# Reshaping a Nanobody Surface Against a tRNA Methyltransferase

The surface covered by this binder has two characters. Its middle is largely greasy, built from target residues such as Phe42, Phe118, Val153 and Val215. Around that lie charged residues: Glu38 and Asp115 on one side, Lys62 on another, and Asp192 and Arg213 elsewhere. The target is tRNA (guanine(46)-N(7))-methyltransferase from Pseudoramibacter alactolyticus, an enzyme that methylates a guanine in tRNA.

Target sequence: MHIRPKPWARPELEASPIFVPRPWEEKNHWRMRFAHPERPLFGEFGCGKGQFMAQMAAAHPKTNFIAVDMIDTMLGMARRKITIAQNTERPDNVLLTAWDVERIDHIFGPGEHFDGLFINFCNPWPKRQKHKKRLTHIRQLEKYKVFLAAQAVIHFKTDDDGLFEDSLGYFAAAGFAIADIRRDLTAAPIEDYAVTEHEAMFSARSIPIKYVRAVLKK

The binder is a nanobody, a single antibody domain that grips mainly through three loops. Residues are numbered sequentially along each chain, not by an antibody scheme.

Starting binder sequence: QVQLVESGGGLVQAGGSLRLSCAASGYTDDIFAMGWFRQAPGKEREGVAAMLFIGSTPLYADSVKGRFTISRDKGKNTVYLQMDSLKPEDTATYYCAATTEGLSENAKYHWGQGTQVTVSS

Folding the sequences together gives this model.
Amino acid sequence: MHIRPKPWARPELEASPIFVPRPWEEKNHWRMRFAHPERPLFGEFGCGKGQFMAQMAAAHPKTNFIAVDMIDTMLGMARRKITIAQNTERPDNVLLTAWDVERIDHIFGPGEHFDGLFINFCNPWPKRQKHKKRLTHIRQLEKYKVFLAAQAVIHFKTDDDGLFEDSLGYFAAAGFAIADIRRDLTAAPIEDYAVTEHEAMFSARSIPIKYVRAVLKK
Amino acid sequence: QVQLVESGGGLVQAGGSLRLSCAASGYTDDIFAMGWFRQAPGKEREGVAAMLFIGSTPLYADSVKGRFTISRDKGKNTVYLQMDSLKPEDTATYYCAATTEGLSENAKYHWGQGTQVTVSS
């Protein structure tokens, strides 16, 4: 999905207290950016326009979240949604940063101890030679394990059957246990779980949303 | 200041079932997870099952998968452990635990008093 650049996005991000402009400087110290570093920490890799993160962060004010996306326009919209949802320009439980998740190990390290990750509707890269670009590929999962806490949970949603089935294998090969599989979230919804813009669009077209919970077996 | 009260322990024959409950009171709005640990005499306390409150996410030890089911009553701040197909090896004191912090090894846990489960041959 292509989004047109918005000239307001980067300036609004740079002016925001929740935007981290140089995420590599925070490596191993991200928890200290929060008012309450000891709270549970979750990440959303590829947060898009921020509907999921805005809902989750508002619903869980005692949980810390870091949302990552590569595209400034996406993050600019995410920031606006988050601040509206919490009715403040200074939410104390969300940080945003612009970064390529393929290089996520450059900004997160062993000191972070993420309790979980959300990967929602990432690029399926259907051509076999590009599969290593998938955010759930074994190469990426091995990077994530460095900064995940023991028994951390990855929540993965997609509309793409091929990506989903391959990802089940990737999780197992990387040492995650499959804890829950739902091949149609409309038929078996998850309680207290935010809906993305992508999820709403696919549900309107009767496209099944596949979901898996994968638990790290450290 | 969280207080946890377990109930439902007891003596049961192998192959039988028990249902444990754990009710939380006090400052419960910050609870991230609740679950059970168990400790048999002469052994270290081990995790059995947990419910993470984000996404209503259950976690199980390998030794109990498929036999035990954890569930939550959000309105009562209560979690339940349905224990089926019980074995003598499940004999232990079962402790409810809750945390308001992450799952790191340094997280502070709140503990219940424990309830005895005894499974006879």

In the starting model, the binder's first loop placed Asp30 in a salt bridge with target Lys62 and Phe32 against Pro40 and Phe42. The second loop set Ile54, Thr57 and Leu59 along the greasy middle. The third loop ran beside Glu38 and Asp115. All structures, and all changes in binding, were computed; nothing here was measured.

Each design below made one substitution in the parent sequence, meaning the best design up to that point.

## 1. Ser104Arg

Ser104, in the binder's third loop, made only light contact with target Asp115. The substitution put a long, positively charged side chain there. As far as binding the target goes, Ser104Arg was predicted to be beneficial, and it entered the parent sequence. Arg104 lay against target Arg31 and His113, and its side chain hydrogen-bonded to the backbone of Glu38. The longer reach probably helped, despite the like charge of Arg31 nearby.

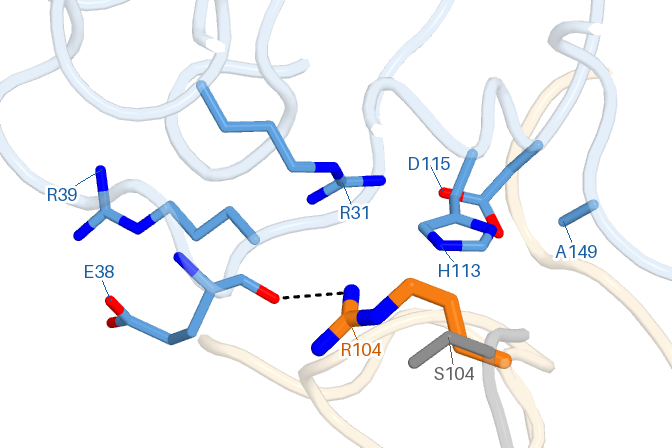
Close-up of Ser104Arg, with the old side chain in gray, the new one in orange, and target residues including Arg31, Glu38 and Asp115 in blue. Each close-up shows one of several predicted models, with close polar atoms joined by dashes; the discussion ignores those that don't recur across predictions.

## 2. Leu52Phe

Leu52, in the second loop, lightly touched target Val153. Phenylalanine kept the position greasy but added an aromatic ring. Leu52Phe was evaluated for its effect on binding to the target, and the predicted call was unfavorable; the parent sequence stayed as it was. Phe52 did settle against Val153. Nearby, binder Lys74 lost a salt bridge with target Glu191, while binder Arg72 gained one with Asp192. The ring may simply have been too bulky for this spot.

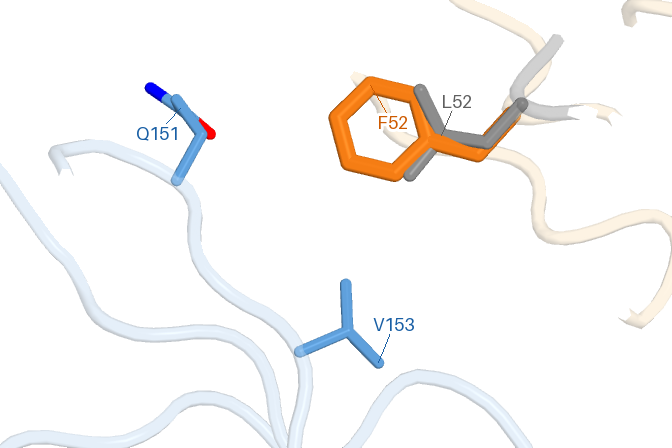
Close-up of Leu52Phe beside target residues Gln151 and Val153.

## 3. Gly55Leu

Gly55, in the second loop, has no side chain, and it only skimmed target residues Ile190, Glu191, Asp192, Tyr193 and Arg213. Leucine offered a greasy side chain in its place. The predicted affinity conferred by Gly55Leu exceeded that of the parent sequence, so the substitution was kept. Leu55 nestled against target Met56, Phe118, His155 and Tyr193. A likely reason is that it filled a mostly hydrophobic area that glycine had left uncovered.

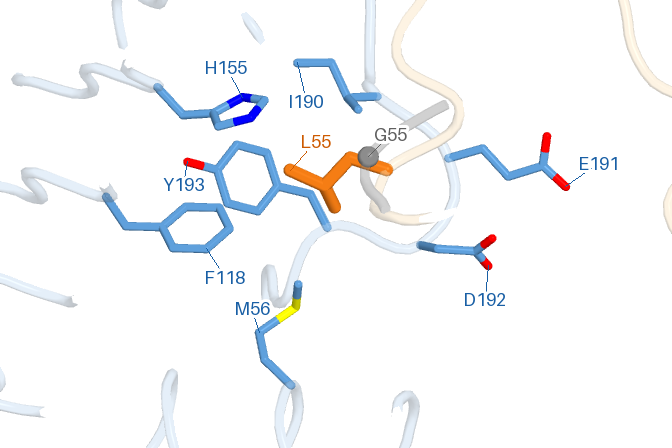
Close-up of Gly55Leu among target residues Met56, Phe118, His155 and Tyr193.

## 4. Leu103Trp

Leu103, in the third loop, held target Asp115 through a hydrogen bond from its own backbone. Tryptophan brought a much larger aromatic side chain. Checked in silico, Leu103Trp looked like a binder upgrade, and it joined the parent sequence. The backbone hydrogen bond disappeared, and Trp103 itself only grazed target Asp115, Ala150 and Gln151. Its neighbor Arg104 moved away from Arg31 and His113, gaining a salt bridge with Asp115 and contact with Ala149. These mixed changes do not clearly explain the predicted gain.

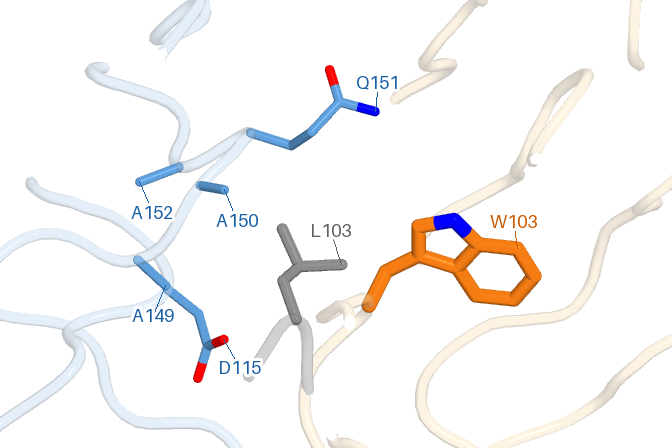
Close-up of Leu103Trp near target residues Asp115, Ala149, Ala150 and Gln151.

## 5. Ser56Asn

Ser56, in the second loop, lightly brushed target Glu191. Asparagine is also polar, but larger. As far as binding the target goes, Ser56Asn was predicted to be neutral, and the parent sequence was retained. Asn56 kept no lasting contact with the target. Since serine had contributed so little, there was probably little to lose.

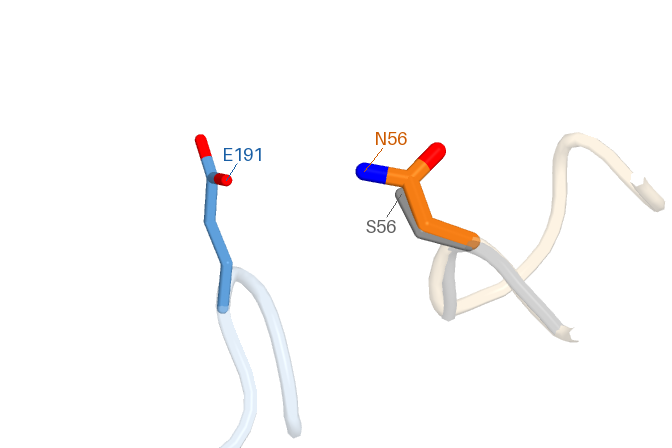
Close-up of Ser56Asn near target residue Glu191.

## 6. Ile54Asp

Ile54, in the second loop, sat against target residues Phe42, Met56, His60 and Phe65. Aspartate replaced this greasy side chain with a negatively charged one. Ile54Asp was evaluated for its effect on binding to the target, and the predicted call was strongly unfavorable; the parent sequence was unchanged. Asp54 still touched Phe42 and hydrogen-bonded to His155, but the other three contacts were gone. Binder Leu55 also lost Met56 and Phe118, though its backbone gained a hydrogen bond to Arg213. A charge probably suits this largely hydrophobic pocket poorly.

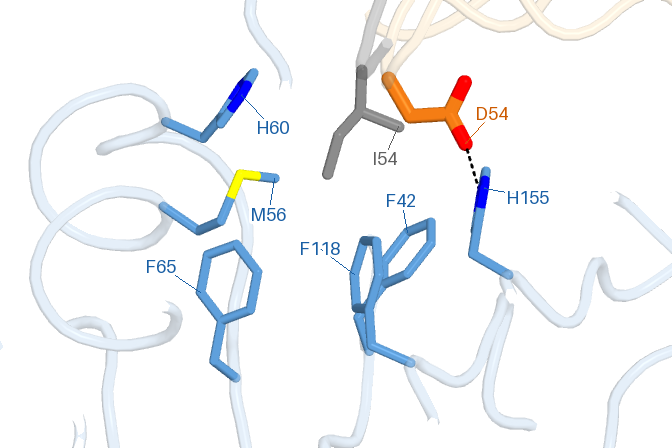
Close-up of Ile54Asp with target residues Phe42, Met56, His60, Phe65 and His155.

## 7. Arg104Asp

Arg104, gained in the first design, now formed a salt bridge with target Asp115 and rested on Ala149, with the like charge of Arg31 close by. Aspartate reversed its charge. The predicted affinity conferred by Arg104Asp roughly equaled that of the parent sequence, which was kept. Asp104 lost the salt bridge and sat near Asp115, another negative charge. Perhaps the arginine's good and bad charge contacts had largely offset each other.

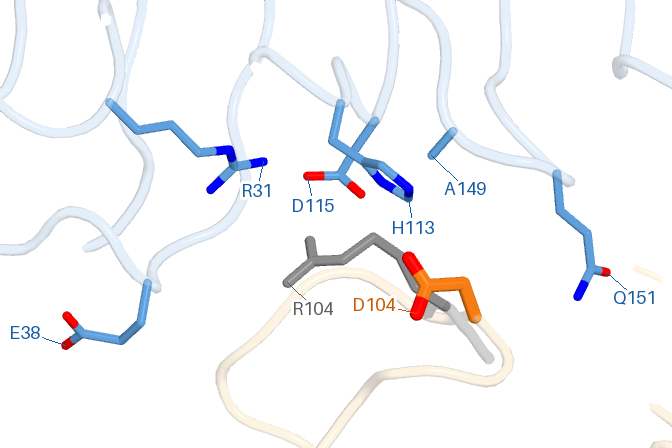
Close-up of Arg104Asp near target residues Arg31, Asp115 and Ala149.

## 8. Leu52Ile

Leu52 was changed again, this time to isoleucine, a greasy side chain of the same size but different branching. In the parent sequence it still made only a light touch on target Val153. Checked in silico, Leu52Ile looked like a wash, and the parent sequence stood. Ile52 lost that touch. Around it, Ile54 exchanged Met56 and Phe65 for Thr63, while Leu55 lost Phe118 and gained a backbone hydrogen bond to Arg213. The close match in size and polarity may explain the tolerance.

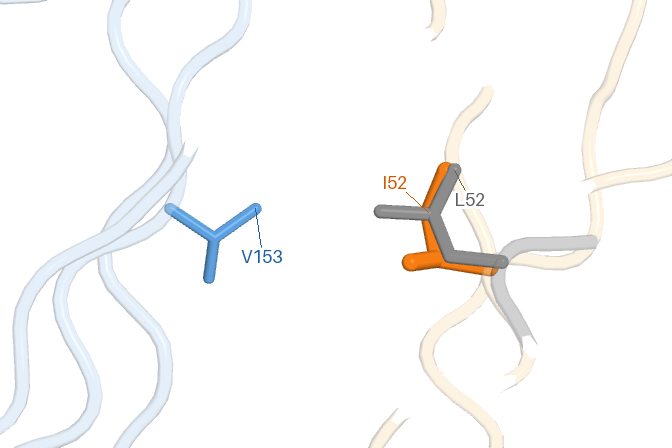
Close-up of Leu52Ile beside target residue Val153.

## 9. Leu52Tyr

At the same position, tyrosine combined an aromatic ring with a polar hydroxyl, replacing leucine's light touch on target Val153. As far as binding the target goes, Leu52Tyr was predicted to be detrimental, so the parent sequence remained. Tyr52 skimmed Phe42, Asp115, Gln151 and Val153 without settling firmly on any, while binder Thr57 gained contact with His155. As with phenylalanine, the ring's bulk is a plausible cause.

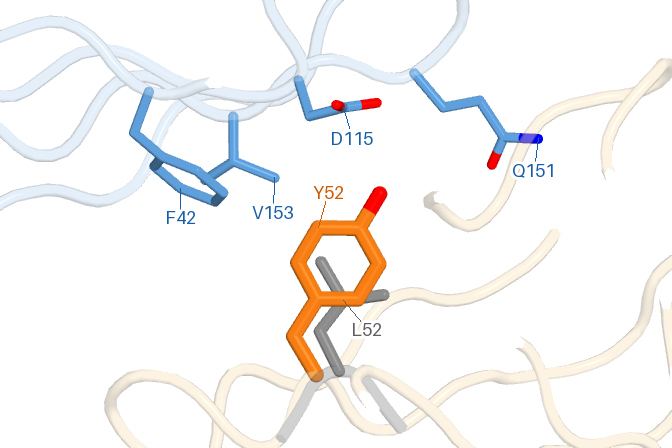
Close-up of Leu52Tyr near target residues Phe42, Asp115, Gln151 and Val153.

## 10. Asp29Asn

Asp29, in the first loop, lay at the edge of target Lys62. Asparagine is nearly the same size but uncharged. Asp29Asn was evaluated for its effect on binding to the target, and the predicted call was neutral; the parent sequence carried on. Asn29 made no durable contact. The original charge was probably too loosely engaged to matter much.

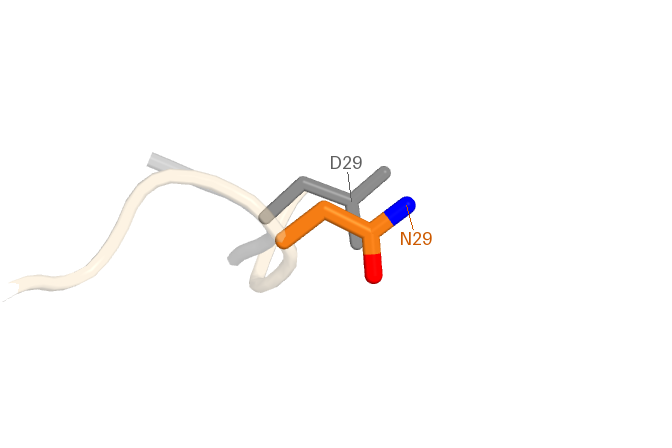
Close-up of Asp29Asn, with no target residue near enough to be drawn.

## 11. Phe53His

Phe53, in the second loop, only just met target His60. Histidine kept an aromatic ring but made it smaller and more polar. The predicted affinity conferred by Phe53His was about equal to that of the parent sequence, which was not altered. His53 made the same faint contact with His60, consistent with a side chain that does little at the interface.

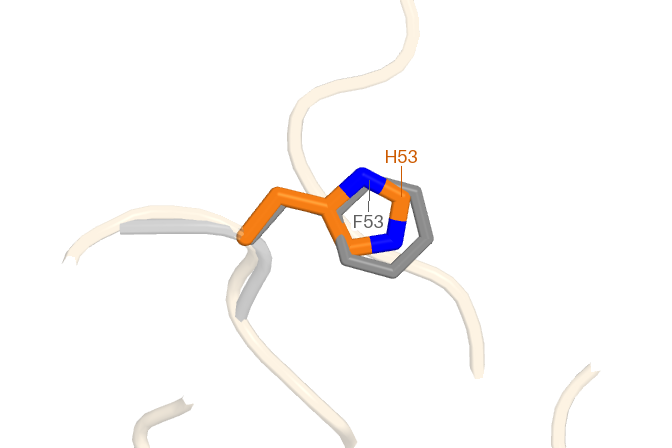
Close-up of Phe53His, with no target residue near enough to be drawn.

## 12. Gly102Asn

Gly102, in the third loop, passed close to target Pro40 and Asp115 with only slight contact. Asparagine added a polar side chain. Checked in silico, Gly102Asn looked like a severe binder downgrade, and the parent sequence was kept. Asn102 did gain a hydrogen bond and close contact with Asp115. However, binder Glu101 lost its contact with Glu38, and Arg104 lost Ala149. The added bulk may have disturbed the neighboring residues.

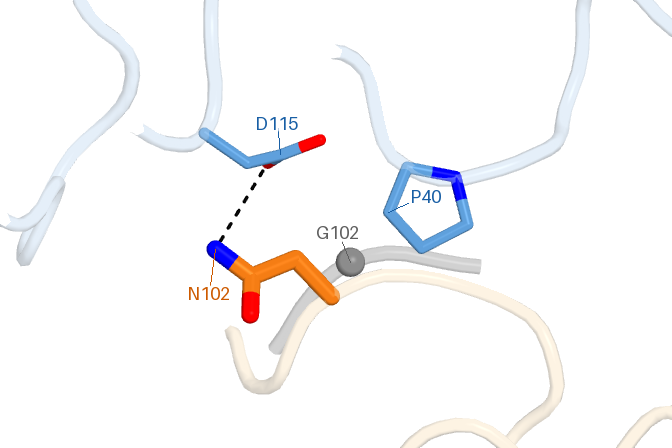
Close-up of Gly102Asn near target residues Pro40 and Asp115.

## 13. Glu101Ile

Glu101, in the third loop, rested against target Glu38. Isoleucine exchanged its charge for a greasy, branched side chain. As far as binding the target goes, Glu101Ile was predicted to be detrimental, leaving the parent sequence in place. Ile101 still rested against Glu38, so the contacts do not explain the loss.

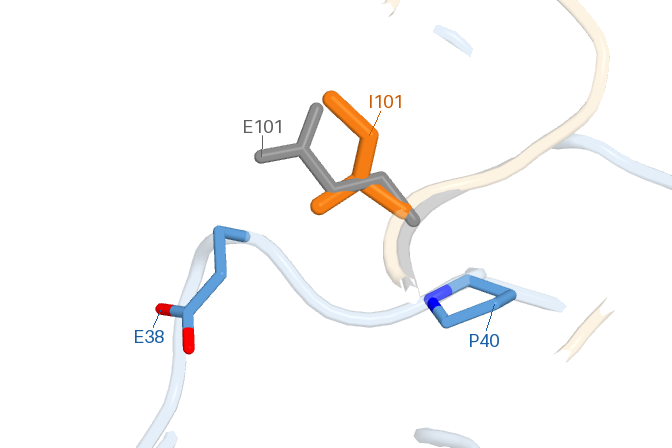
Close-up of Glu101Ile near target residues Glu38 and Pro40.

## 14. Ser56Gly

Ser56 returned with its light touch on target Glu191, this time losing its side chain altogether to glycine. Ser56Gly was evaluated for its effect on binding to the target, and the predicted call was neutral; the parent sequence was unchanged. Gly56 merely brushed Arg213. The serine side chain was probably not contributing much.

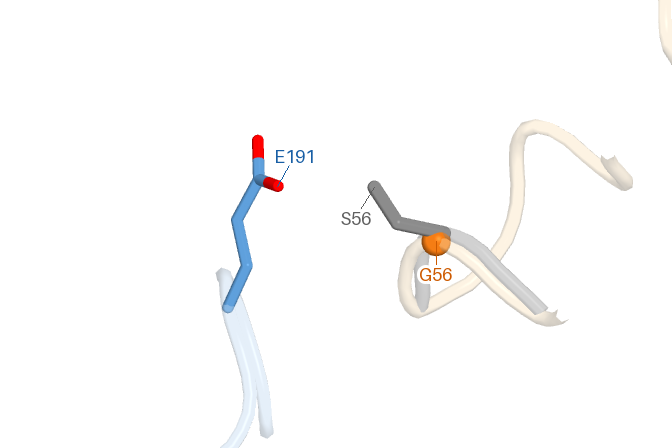
Close-up of Ser56Gly near target residue Glu191.

## 15. Arg104Lys

Arg104, with its salt bridge to target Asp115 and its contact with Ala149, was replaced by lysine, which is also positively charged. The predicted affinity conferred by Arg104Lys matched that of the parent sequence, which was retained. Lys104 preserved the salt bridge and the nearby like charge of Arg31 but lost Ala149. Keeping the charge may have been enough to offset that loss.

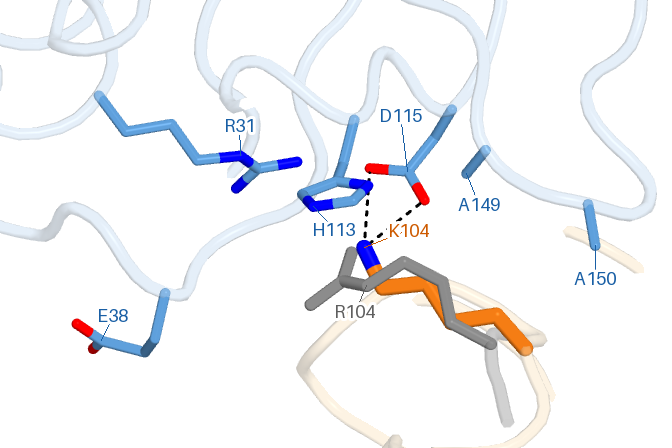
Close-up of Arg104Lys near target residues Arg31, Asp115 and Ala149.

## The resulting design

The best design combined Ser104Arg, Gly55Leu and Leu103Trp. Its binding was predicted to be far better than that of the starting binder.

Final binder sequence: QVQLVESGGGLVQAGGSLRLSCAASGYTDDIFAMGWFRQAPGKEREGVAAMLFILSTPLYADSVKGRFTISRDKGKNTVYLQMDSLKPEDTATYYCAATTEGWRENAKYHWGQGTQVTVSS

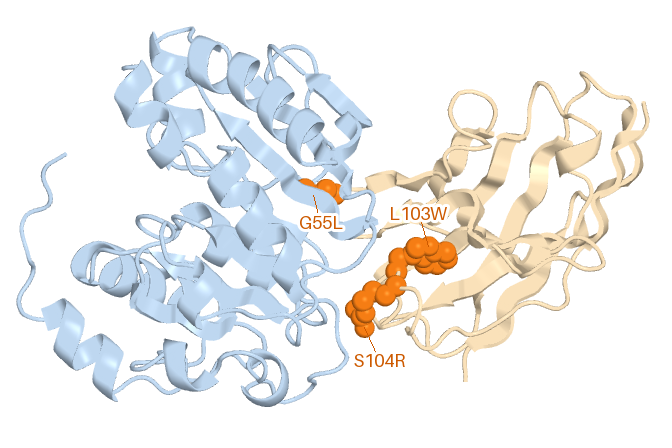
The whole final complex, with the target in pale blue, the binder in pale orange, and the side chains that differ from the start as orange spheres.

## What this target wants from a binder

The predictions favor a greasy second loop over the target's hydrophobic middle. Position 55 gained from leucine over glycine. Position 54 suits isoleucine, and aspartate there should be avoided. Position 52 accepted leucine or isoleucine but not the aromatic rings of phenylalanine or tyrosine.

In the third loop, the predictions favor tryptophan at 103, glycine at 102 over asparagine, and glutamate at 101 over isoleucine, though the reasons at 101 and 103 remain unclear. Arginine at 104 helped when it replaced serine, yet once Trp103 was present, lysine and even aspartate did about as well. A positive charge there is therefore not a firm requirement.

Positions 29, 53 and 56 tolerated the changes tried, so they offer freedom rather than grip. Asp30, Phe32, Thr57, Leu59 and Lys74 also touch the target in the final model, but they were never varied; keeping them is a cautious choice, not a tested lesson.